# Replacements in a nanobody designed against endonuclease III

The target, bacterial endonuclease III: MRNKKSEAARLEKILALLKGPEEEPKPGLVFGSPWELLVSTILSAQCTDKRVNATTPALFARFPGPEELASAKVAEVEEIIRSIGLFRNKARNIVEAAKAVVRDHKGEVPSAREELEALPGVGRKTASVVLSQGFNVPAFAVDTHVGRVCYRLGFSRSKAPPEVEKSVTALLPEEKWRSAHLILIRHGRAICTARTPKCPVCPVLELCPRVGLGKLL

The starting nanobody: QVQLQESGGGLVQAGGSLRLSCAASGTLSGIIAYGWYRQAPGKEREFVAAIRNTGGTSYADSVKGRFTISRDNAKNTVYLQMNSLKPEDTAVYYCAVYKPSPSYLGIYEYWGQGTQVTVSS

Folding the sequences together gives this model.
Amino acid sequence: MRNKKSEAARLEKILALLKGPEEEPKPGLVFGSPWELLVSTILSAQCTDKRVNATTPALFARFPGPEELASAKVAEVEEIIRSIGLFRNKARNIVEAAKAVVRDHKGEVPSAREELEALPGVGRKTASVVLSQGFNVPAFAVDTHVGRVCYRLGFSRSKAPPEVEKSVTALLPEEKWRSAHLILIRHGRAICTARTPKCPVCPVLELCPRVGLGKLL
Amino acid sequence: QVQLQESGGGLVQAGGSLRLSCAASGTLSGIIAYGWYRQAPGKEREFVAAIRNTGGTSYADSVKGRFTISRDNAKNTVYLQMNSLKPEDTAVYYCAVYKPSPSYLGIYEYWGQGTQVTVSS
Repeated sequence: MRNKKSEAARLEKILALLKGPEEEPKPGLVFGSPWELLVSTILSAQCTDKRVNATTPALFARFPGPEELASAKVAEVEEIIRSIGLFRNKARNIVEAAKAVVRDHKGEVPSAREELEALPGVGRKTASVVLSQGFNVPAFAVDTHVGRVCYRLGFSRSKAPPEVEKSVTALLPEEKWRSAHLILIRHGRAICTARTPKCPVCPVLELCPRVGLGKLL
Repeated sequence: QVQLQESGGGLVQAGGSLRLSCAASGTLSGIIAYGWYRQAPGKEREFVAAIRNTGGTSYADSVKGRFTISRDNAKNTVYLQMNSLKPEDTAVYYCAVYKPSPSYLGIYEYWGQGTQVTVSS
């Protein structure tokens, strides 16, 4: 419940320190189009970007676009993505998403949130990723890493994605939302991990109230 | 990409002092923190101290008040001043550097070869 102006300033300072001088944040998933990003993001649920990136070249070689995947046998898709967790549901979802894109959107991934969220296997987090990373439409995606980091930093009263999204977007101008997501998810994966966060080497430790954490060491 | 060279270890009597140095070379931009760790024979490596790129420091409880970490940015060197040494401080001391990965969402850890500190009673 801090002053909104002072909390916005603290968040901007945190993001600057986490970004660092050399490295512009980049998406972890490898993709060549909004369609590839949509598919890859559905596959990435409860799965590492590394595993998804190792799998999607074969998938897109066999099914280059939504038309090809819409006509696919689900069993063939399952075989290609078998190494990905929850592959049966994900295979069904990406085939059905492809059918919806072909049928309802003339084979082009929609750039409107409501239309994206209507696609099978696409919730708010996936829609926000596609909007921000595929279309440069302002959106702030919240996954478990971003939720954890924002809660521990004291920007949200809970880790719940709707509350985290509301709290962070109220503190930042729209043009910073995409970069904030990428900076925060990197931090959550590398330093502010779910188990045994690396607080002694965290560049924002002095700005962090460490909400929900025990002794530093 | 980052090379670390520790020095300053040796044999010292309990109650004495040593100053460890860790010289860093290579591609040093983007480093977020330096750390000192130690490993006694038959034990796991444990955290000793860290200094962040902001200048903030952290210490393990076992060394608080006795050890001080510092850095000299002009020399790209991190120091560990060890005072009031105890036999329990006997270990190989390692310098570490933390740097965000440019290619993947992750963090690189670079380690030195270690320097022996022996505290006799």

Every structure and outcome here came from computation, and nothing was measured at the bench. Residues are numbered sequentially along each chain, not by an antibody convention.

The site centred on a target loop bearing Pro200 and Val201, together with the neighbouring helices. The binder's Phe47, Ala50 and Ser58 gathered around Pro200, its Ala33 and Tyr98 met Val201, and its Arg52 lay along the loop. The binder's Ile32 and Ile107 shared target Ile191, and its Glu109 formed a salt bridge with target Lys198. Each mutant was made from, and compared with, the best design so far, called the template.

## Lysine in place of Thr57

Thr57, in the binder's CDR2, only grazed target Glu206. With lysine there, the mutant was about level with the template by the score and was not kept. The lysine was just as marginal a neighbour of Glu206, so the opposite charges yielded no salt bridge.

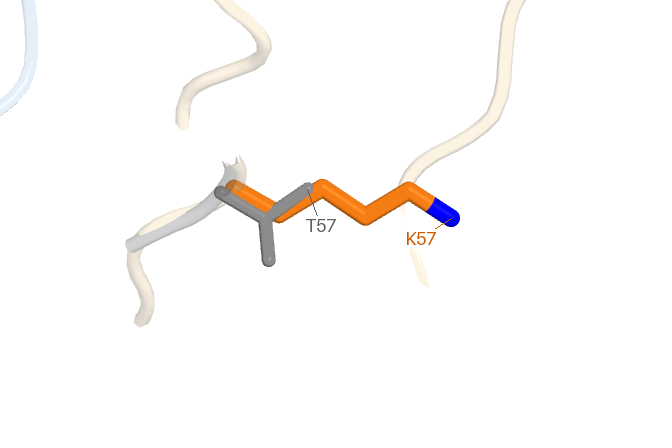
Lysine (orange) in place of Thr57 (gray), with no target residue (blue in other close-ups) near enough to be drawn. Only one of the repeated predictions is pictured each time, with dashes for its possible hydrogen bonds; the text follows the consensus of the predictions, so the two can differ.

## Tryptophan in place of Arg52, arginine in place of Gly56

The binder's Arg52 hydrogen-bonded to the backbone of target Pro200, lay against Pro200, Val201, Cys202 and Leu205, and paired with Glu206, which binder Gly56 brushed. The double replacement was far inferior by the score, and no reliable pose emerged. Tryptophan cannot reproduce arginine's salt bridge, a likely cause, although the added bulk at 56 may have contributed.

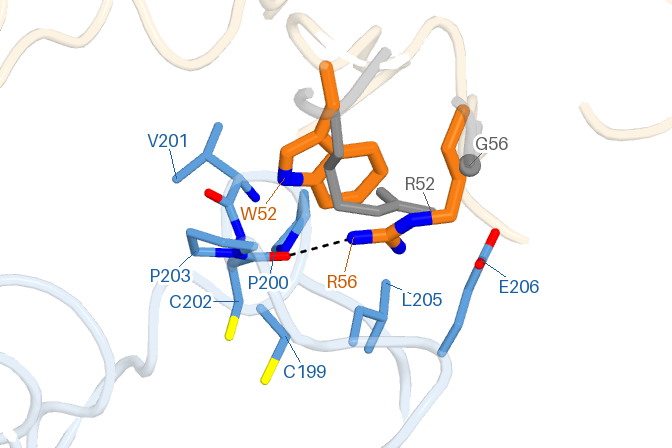
Tryptophan in place of Arg52 and arginine in place of Gly56, by target Pro200, Val201, Leu205 and Glu206.

## Serine in place of Gly56, isoleucine in place of Tyr59

These CDR2 residues sat at the rim, Gly56 just reaching target Glu206 and Tyr59 target Leu217. The score hardly moved, and the template stood. Ser56 did hydrogen-bond to Glu206, but Ile59 stayed peripheral and binder Thr54 left target Leu17, perhaps offsetting the gain.

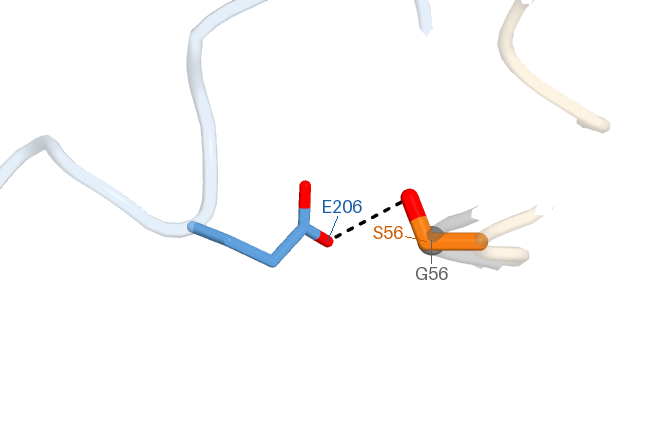
Serine in place of Gly56, beside target Glu206.

## Asparagine in place of Gly30, arginine in place of Pro102

Gly30 of CDR1 skimmed target Pro21, while Pro102 of CDR3 had no lasting contact. This mutant was neither clearly superior nor inferior by the score and was set aside. Asn30 merely brushed target Pro21 and Glu22, and Arg102 found no steady partner.

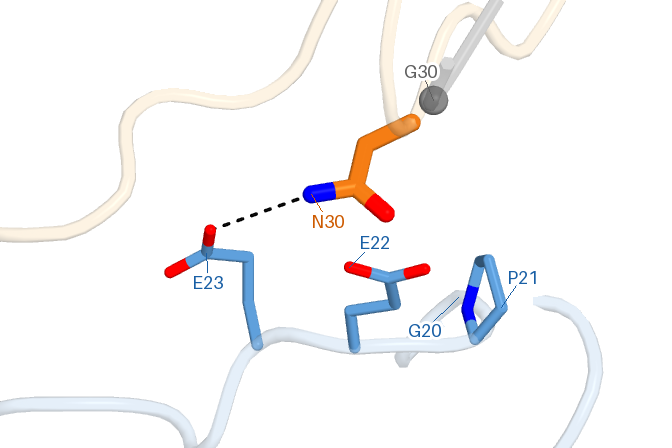
Asparagine in place of Gly30, near target Gly20 to Glu23.

## Alanine in place of Pro102, asparagine in place of Leu105

Neither of these CDR3 residues touched the target consistently. Replacing both gave a design superior by the score, and it became the template. Asn105 hydrogen-bonded to the backbone of target Leu182 and rested on target Arg186, which binder Ile107 now reached too. Ala102 only grazed target Glu22, and binder Thr54 lost target Leu17. A short amide suits an accessible backbone group, making asparagine the likelier contributor, but removing a proline may also have let the loop settle.

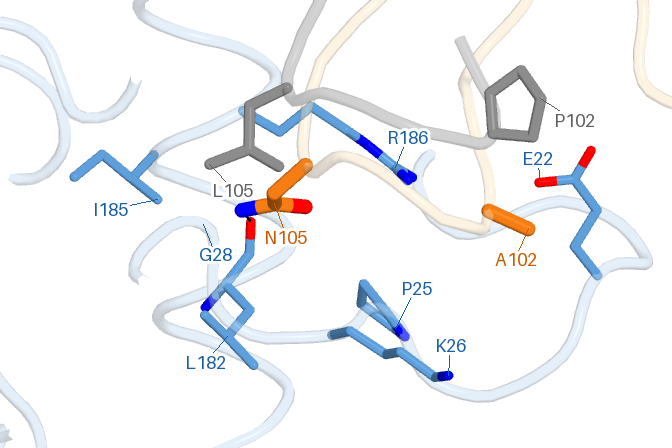
Asparagine in place of Leu105 and alanine in place of Pro102, with target Glu22, Leu182 and Arg186.

## Glycine in place of Ser29 and Tyr98

Ser29 of CDR1 lay at the edge of target Glu22, and Tyr98 of CDR3 leaned on target Val201. Without these side chains the mutant was far inferior by the score. Neither glycine held a contact, and the binder lost both the Asn105 hydrogen bond and Ile107's contact with target Arg186. Such indirect losses suggested that Tyr98 helped support CDR3, though it was not changed alone.

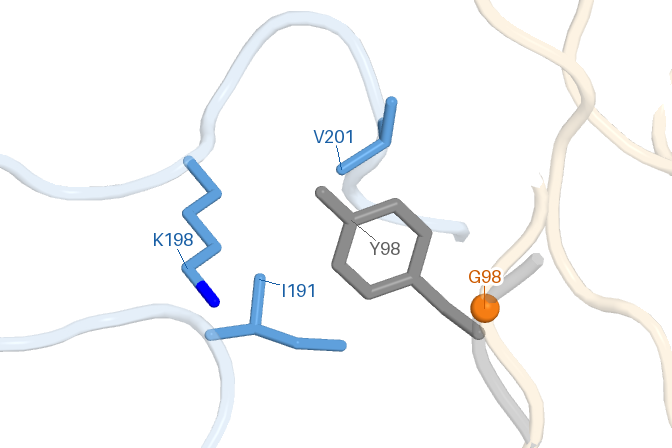
Glycine in place of Tyr98, opposite target Ile191, Lys198 and Val201.

## Tryptophan in place of Ser29, isoleucine in place of Ser58

The binder's Ser29 had only its glancing contact with target Glu22, whereas Ser58 of CDR2 sat against target Pro200. By the score, this pair proved far inferior. Trp29 made no steady contact. Ile58 reached target Pro200 and Leu216, but binder Ala50 and Arg52 no longer nestled against that proline, and the Asn105 hydrogen bond disappeared. The branched side chain may have crowded its neighbours, though the tryptophan could share the blame.

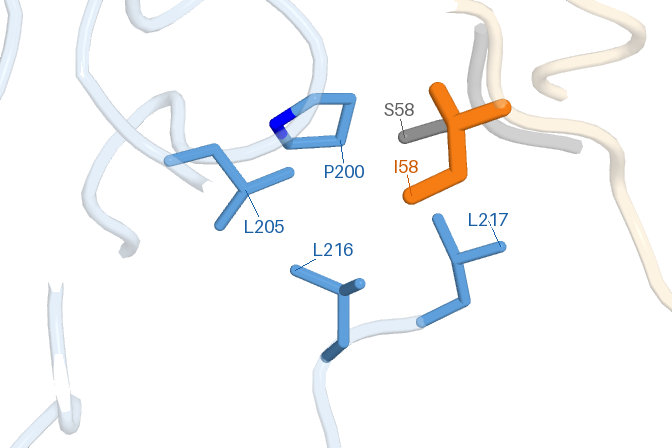
Isoleucine in place of Ser58, among target Pro200, Leu205, Leu216 and Leu217.

## Arginine in place of Ser103, serine in place of Gly106

In CDR3, Ser103 had no regular partner and Gly106 just met target Arg186. The mutant came out superior by the score, and both replacements were carried forward. Neither new residue added a contact, but binder Asn105 now lay snugly against target Leu182. The contacts explained little else; possibly the loss of a flexible glycine steadied the loop.

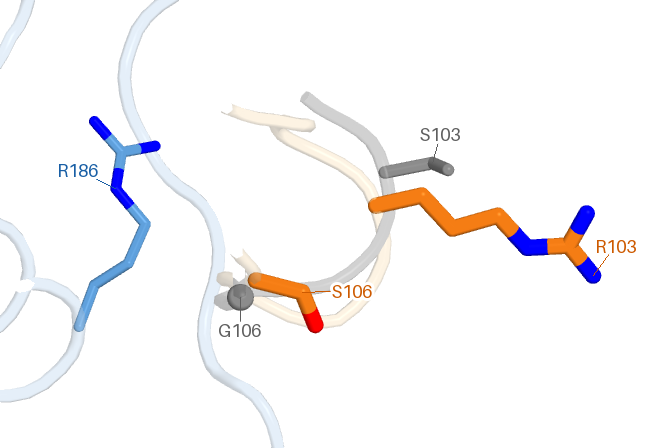
Serine in place of Gly106 and arginine in place of Ser103, with target Arg186.

## Asparagine in place of Arg52, tyrosine in place of Ile107

The binder's Arg52 still spanned the target's Pro200 loop and Glu206, and its Ile107 covered target Arg186, Ala190 and Ile191. The result was far inferior by the score, with no dependable placement of the nanobody. Asparagine is short and uncharged, so losing arginine was again a plausible cause, but the larger residue at 107 could not be excluded.

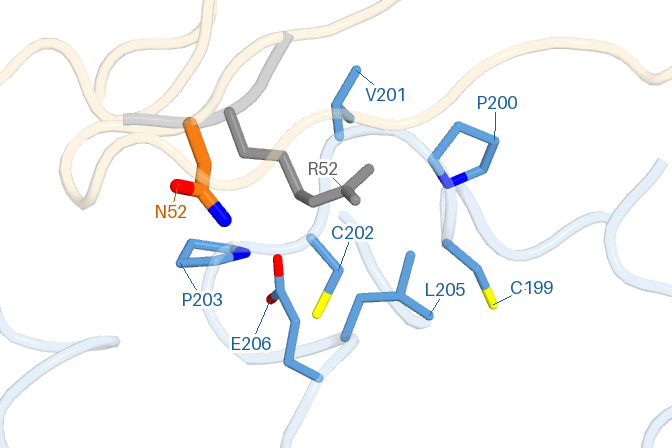
Asparagine in place of Arg52, by target Pro200, Val201, Cys202 and Glu206.

## Phenylalanine in place of Tyr98

This replacement removed only the hydroxyl from the binder tyrosine that rested on target Val201. That left the mutant far inferior by the score. The ring still met Val201, yet binder Asn105 let go of target Leu182, and binder Ile107 of target Arg186. The hydroxyl had shown no hydrogen bond to the target, so its role was unclear; it may have helped position CDR3.

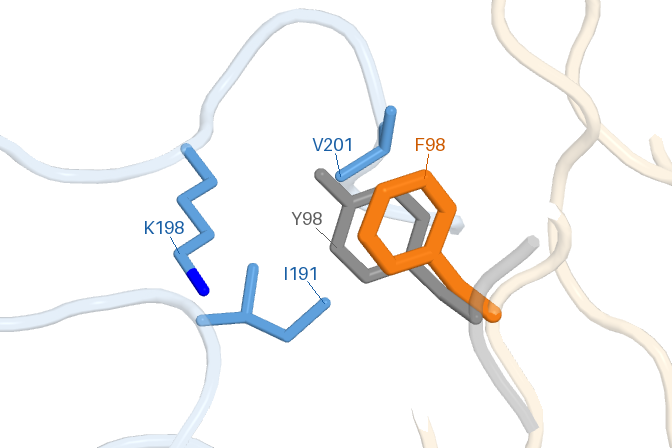
Phenylalanine in place of Tyr98, with target Ile191, Lys198 and Val201.

## Arginine in place of Tyr98, leucine in place of Asn105

In the template, Tyr98 touched target Val201, while Asn105 bonded to the backbone of target Leu182 and lay against Arg186. The mutant was inferior by the score. Arg98 kept Val201 but brought a positive charge near target Lys198, and Leu105 contacted target Gly28, Leu182 and Arg186 without the hydrogen bond. New backbone bonds, from binder Ser101 to target Arg186 and binder Ala102 to target Lys26, may have softened the loss.

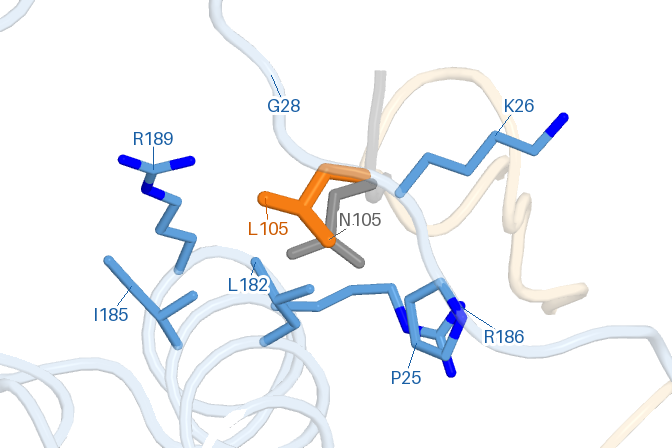
Leucine in place of Asn105, near target Gly28, Leu182 and Arg186.

## Phenylalanine in place of Asn105

Here the binder's Asn105, the partner of target Leu182 and Arg186, was changed alone. Phenylalanine was far inferior by the score. Its ring spread over target Gly28, Ile185, Arg186 and Arg189, but the bond to Leu182 was gone and binder Ile107 came off Arg186. Broader packing apparently could not stand in for a small, well-placed polar group.

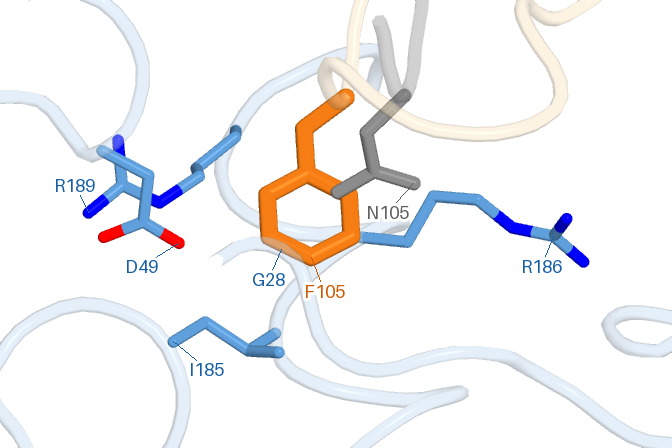
Phenylalanine in place of Asn105, the old binder overlaid on the new pose, with target Gly28, Ile185, Arg186 and Arg189.

## Valine in place of Tyr98, tryptophan in place of Asn105

This mutant altered both the binder tyrosine on target Val201 and the binder asparagine on target Leu182 and Arg186. It was far inferior to the template by the score. Val98 retained Val201, Trp105 lay along the target helix from Leu182 to Arg189, and binder Tyr104 reached target Lys50. Those contacts probably failed to repay the missing tyrosine and backbone hydrogen bond.

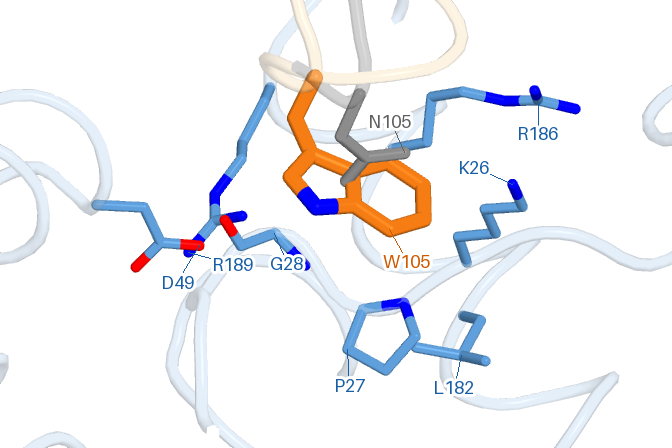
Tryptophan in place of Asn105, the old binder overlaid on the new pose, with target Leu182, Arg186 and Arg189.

## Isoleucine in place of Pro100

Pro100 of CDR3 made only slight contact with target Arg186. Isoleucine was superior by the score and joined the template. It settled against Arg186, while binder Asn105 gained a hydrogen bond to the same arginine and binder Ile32 renewed its contact with target Ile191. Arginine's aliphatic stem suits a hydrophobic neighbour, which may have held its polar tip ready for the asparagine.

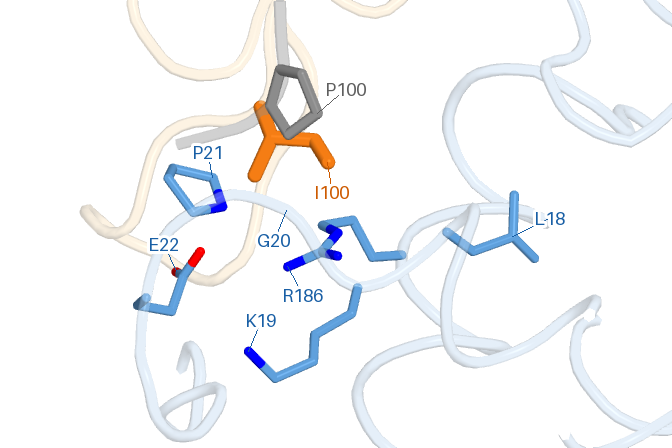
Isoleucine in place of Pro100, with target Arg186 and Leu18 to Glu22.

## Proline in place of Ile32, alanine in place of Ser58

Ile32 of CDR1 bridged target Ile191 and Pro203, and binder Ser58 adjoined target Pro200. The score placed this mutant as inferior. Pro32 kept only Pro203, and although Ala58 still met Pro200, the binder's Arg52 lost some packing and its Ile100 left target Arg186. Gains elsewhere, including a hydrogen bond from binder Ser29 to target Glu22, seemingly did not make up for the looser centre.

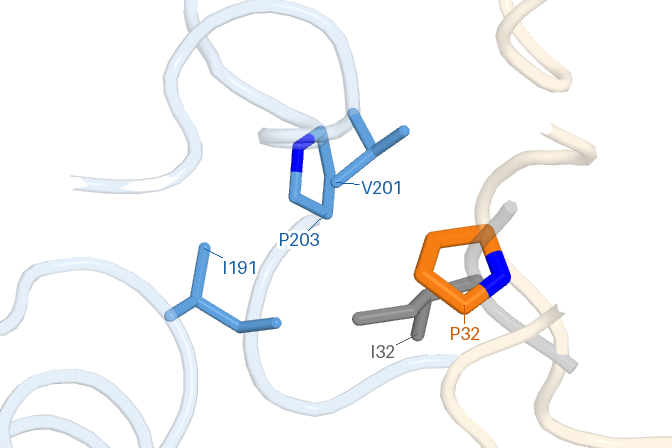
Proline in place of Ile32, facing target Ile191, Val201 and Pro203.

## Glutamate in place of Ser58, alanine in place of Ile107

The binder's Ser58 touched target Pro200, and its Ile107 target Arg186, Ala190 and Ile191. By the score the mutant roughly tied with the template, which was retained. Glu58 lay on target Pro200 and Leu205, though near the like charge of Glu206. Ala107 gave up most of its packing, and binder Asn105 lost its bond to Arg186. Backbone hydrogen bonds from binder Ser101 and Ala102 to target Arg186 and Lys26, respectively, may have compensated.

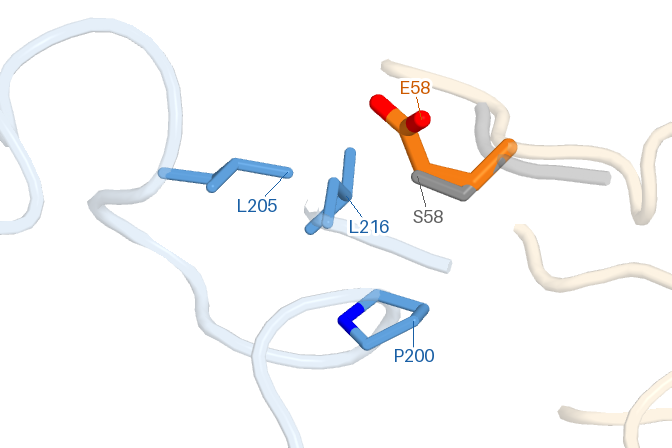
Glutamate in place of Ser58, with target Pro200, Leu205 and Leu216.

## Aspartate in place of Ser58, leucine in place of Asn105

In the template, Ser58 sat on target Pro200, and Asn105 hydrogen-bonded to both target Leu182 and Arg186. Replacing them made the design far inferior by the score. Asp58 touched target Leu216 instead of Pro200, and Leu105 kept only packing against Arg186. Leucine's side chain can form neither hydrogen bond, which probably mattered, though the two effects were not separated.

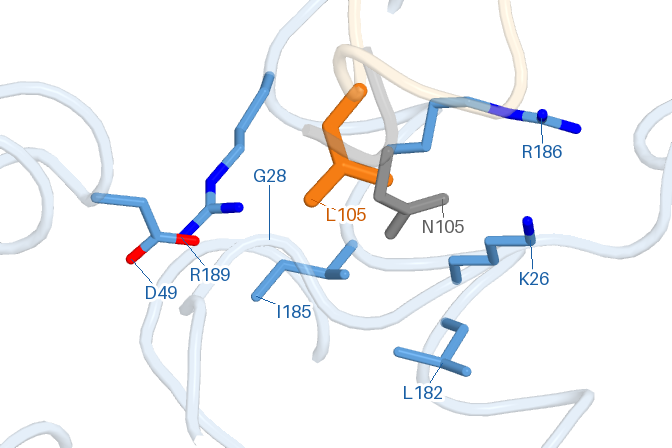
Leucine in place of Asn105, among target Leu182, Ile185, Arg186 and Arg189.

## The best design and what the target wants

The best design overall: QVQLQESGGGLVQAGGSLRLSCAASGTLSGIIAYGWYRQAPGKEREFVAAIRNTGGTSYADSVKGRFTISRDNAKNTVYLQMNSLKPEDTAVYYCAVYKISARYNSIYEYWGQGTQVTVSS

It carried isoleucine in place of Pro100, alanine in place of Pro102, arginine in place of Ser103, asparagine in place of Leu105 and serine in place of Gly106, all in CDR3. It was far superior to the starting nanobody by the score. Its confidently predicted interface also included a salt bridge from binder Asp61 to target Lys215, and binder Tyr104 against target Asn53.

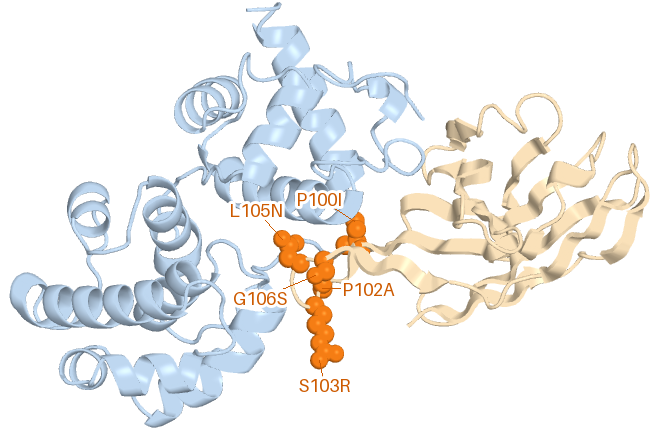
The whole final complex, with the target pale blue, the binder pale orange and the side chains that differ from the start as orange spheres.

The predictions favored a binder that held two patches at once. At the target's Pro200 loop, they favored hydrophobic cover from the binder's Ile32, Ala33, Phe47 and Ala50, tyrosine with its hydroxyl at 98, and apparently arginine at 52, though that was never replaced alone. At the target's Leu182 and Arg186, they favored an aliphatic side chain at binder position 100 and a small hydrogen-bonding amide at 105. Binder Ile107 added packing but was dispensable in one combination.

The predictions argued against hydrophobic or aromatic residues at binder position 105 and against every substitute tried at 98. Position 58 accepted glutamate in one pairing, while isoleucine, alanine and aspartate appeared only in inferior double mutants. Extra contacts at the rim brought little, and broader packing did not improve predicted binding when it cost the hydrogen bond to the backbone of target Leu182.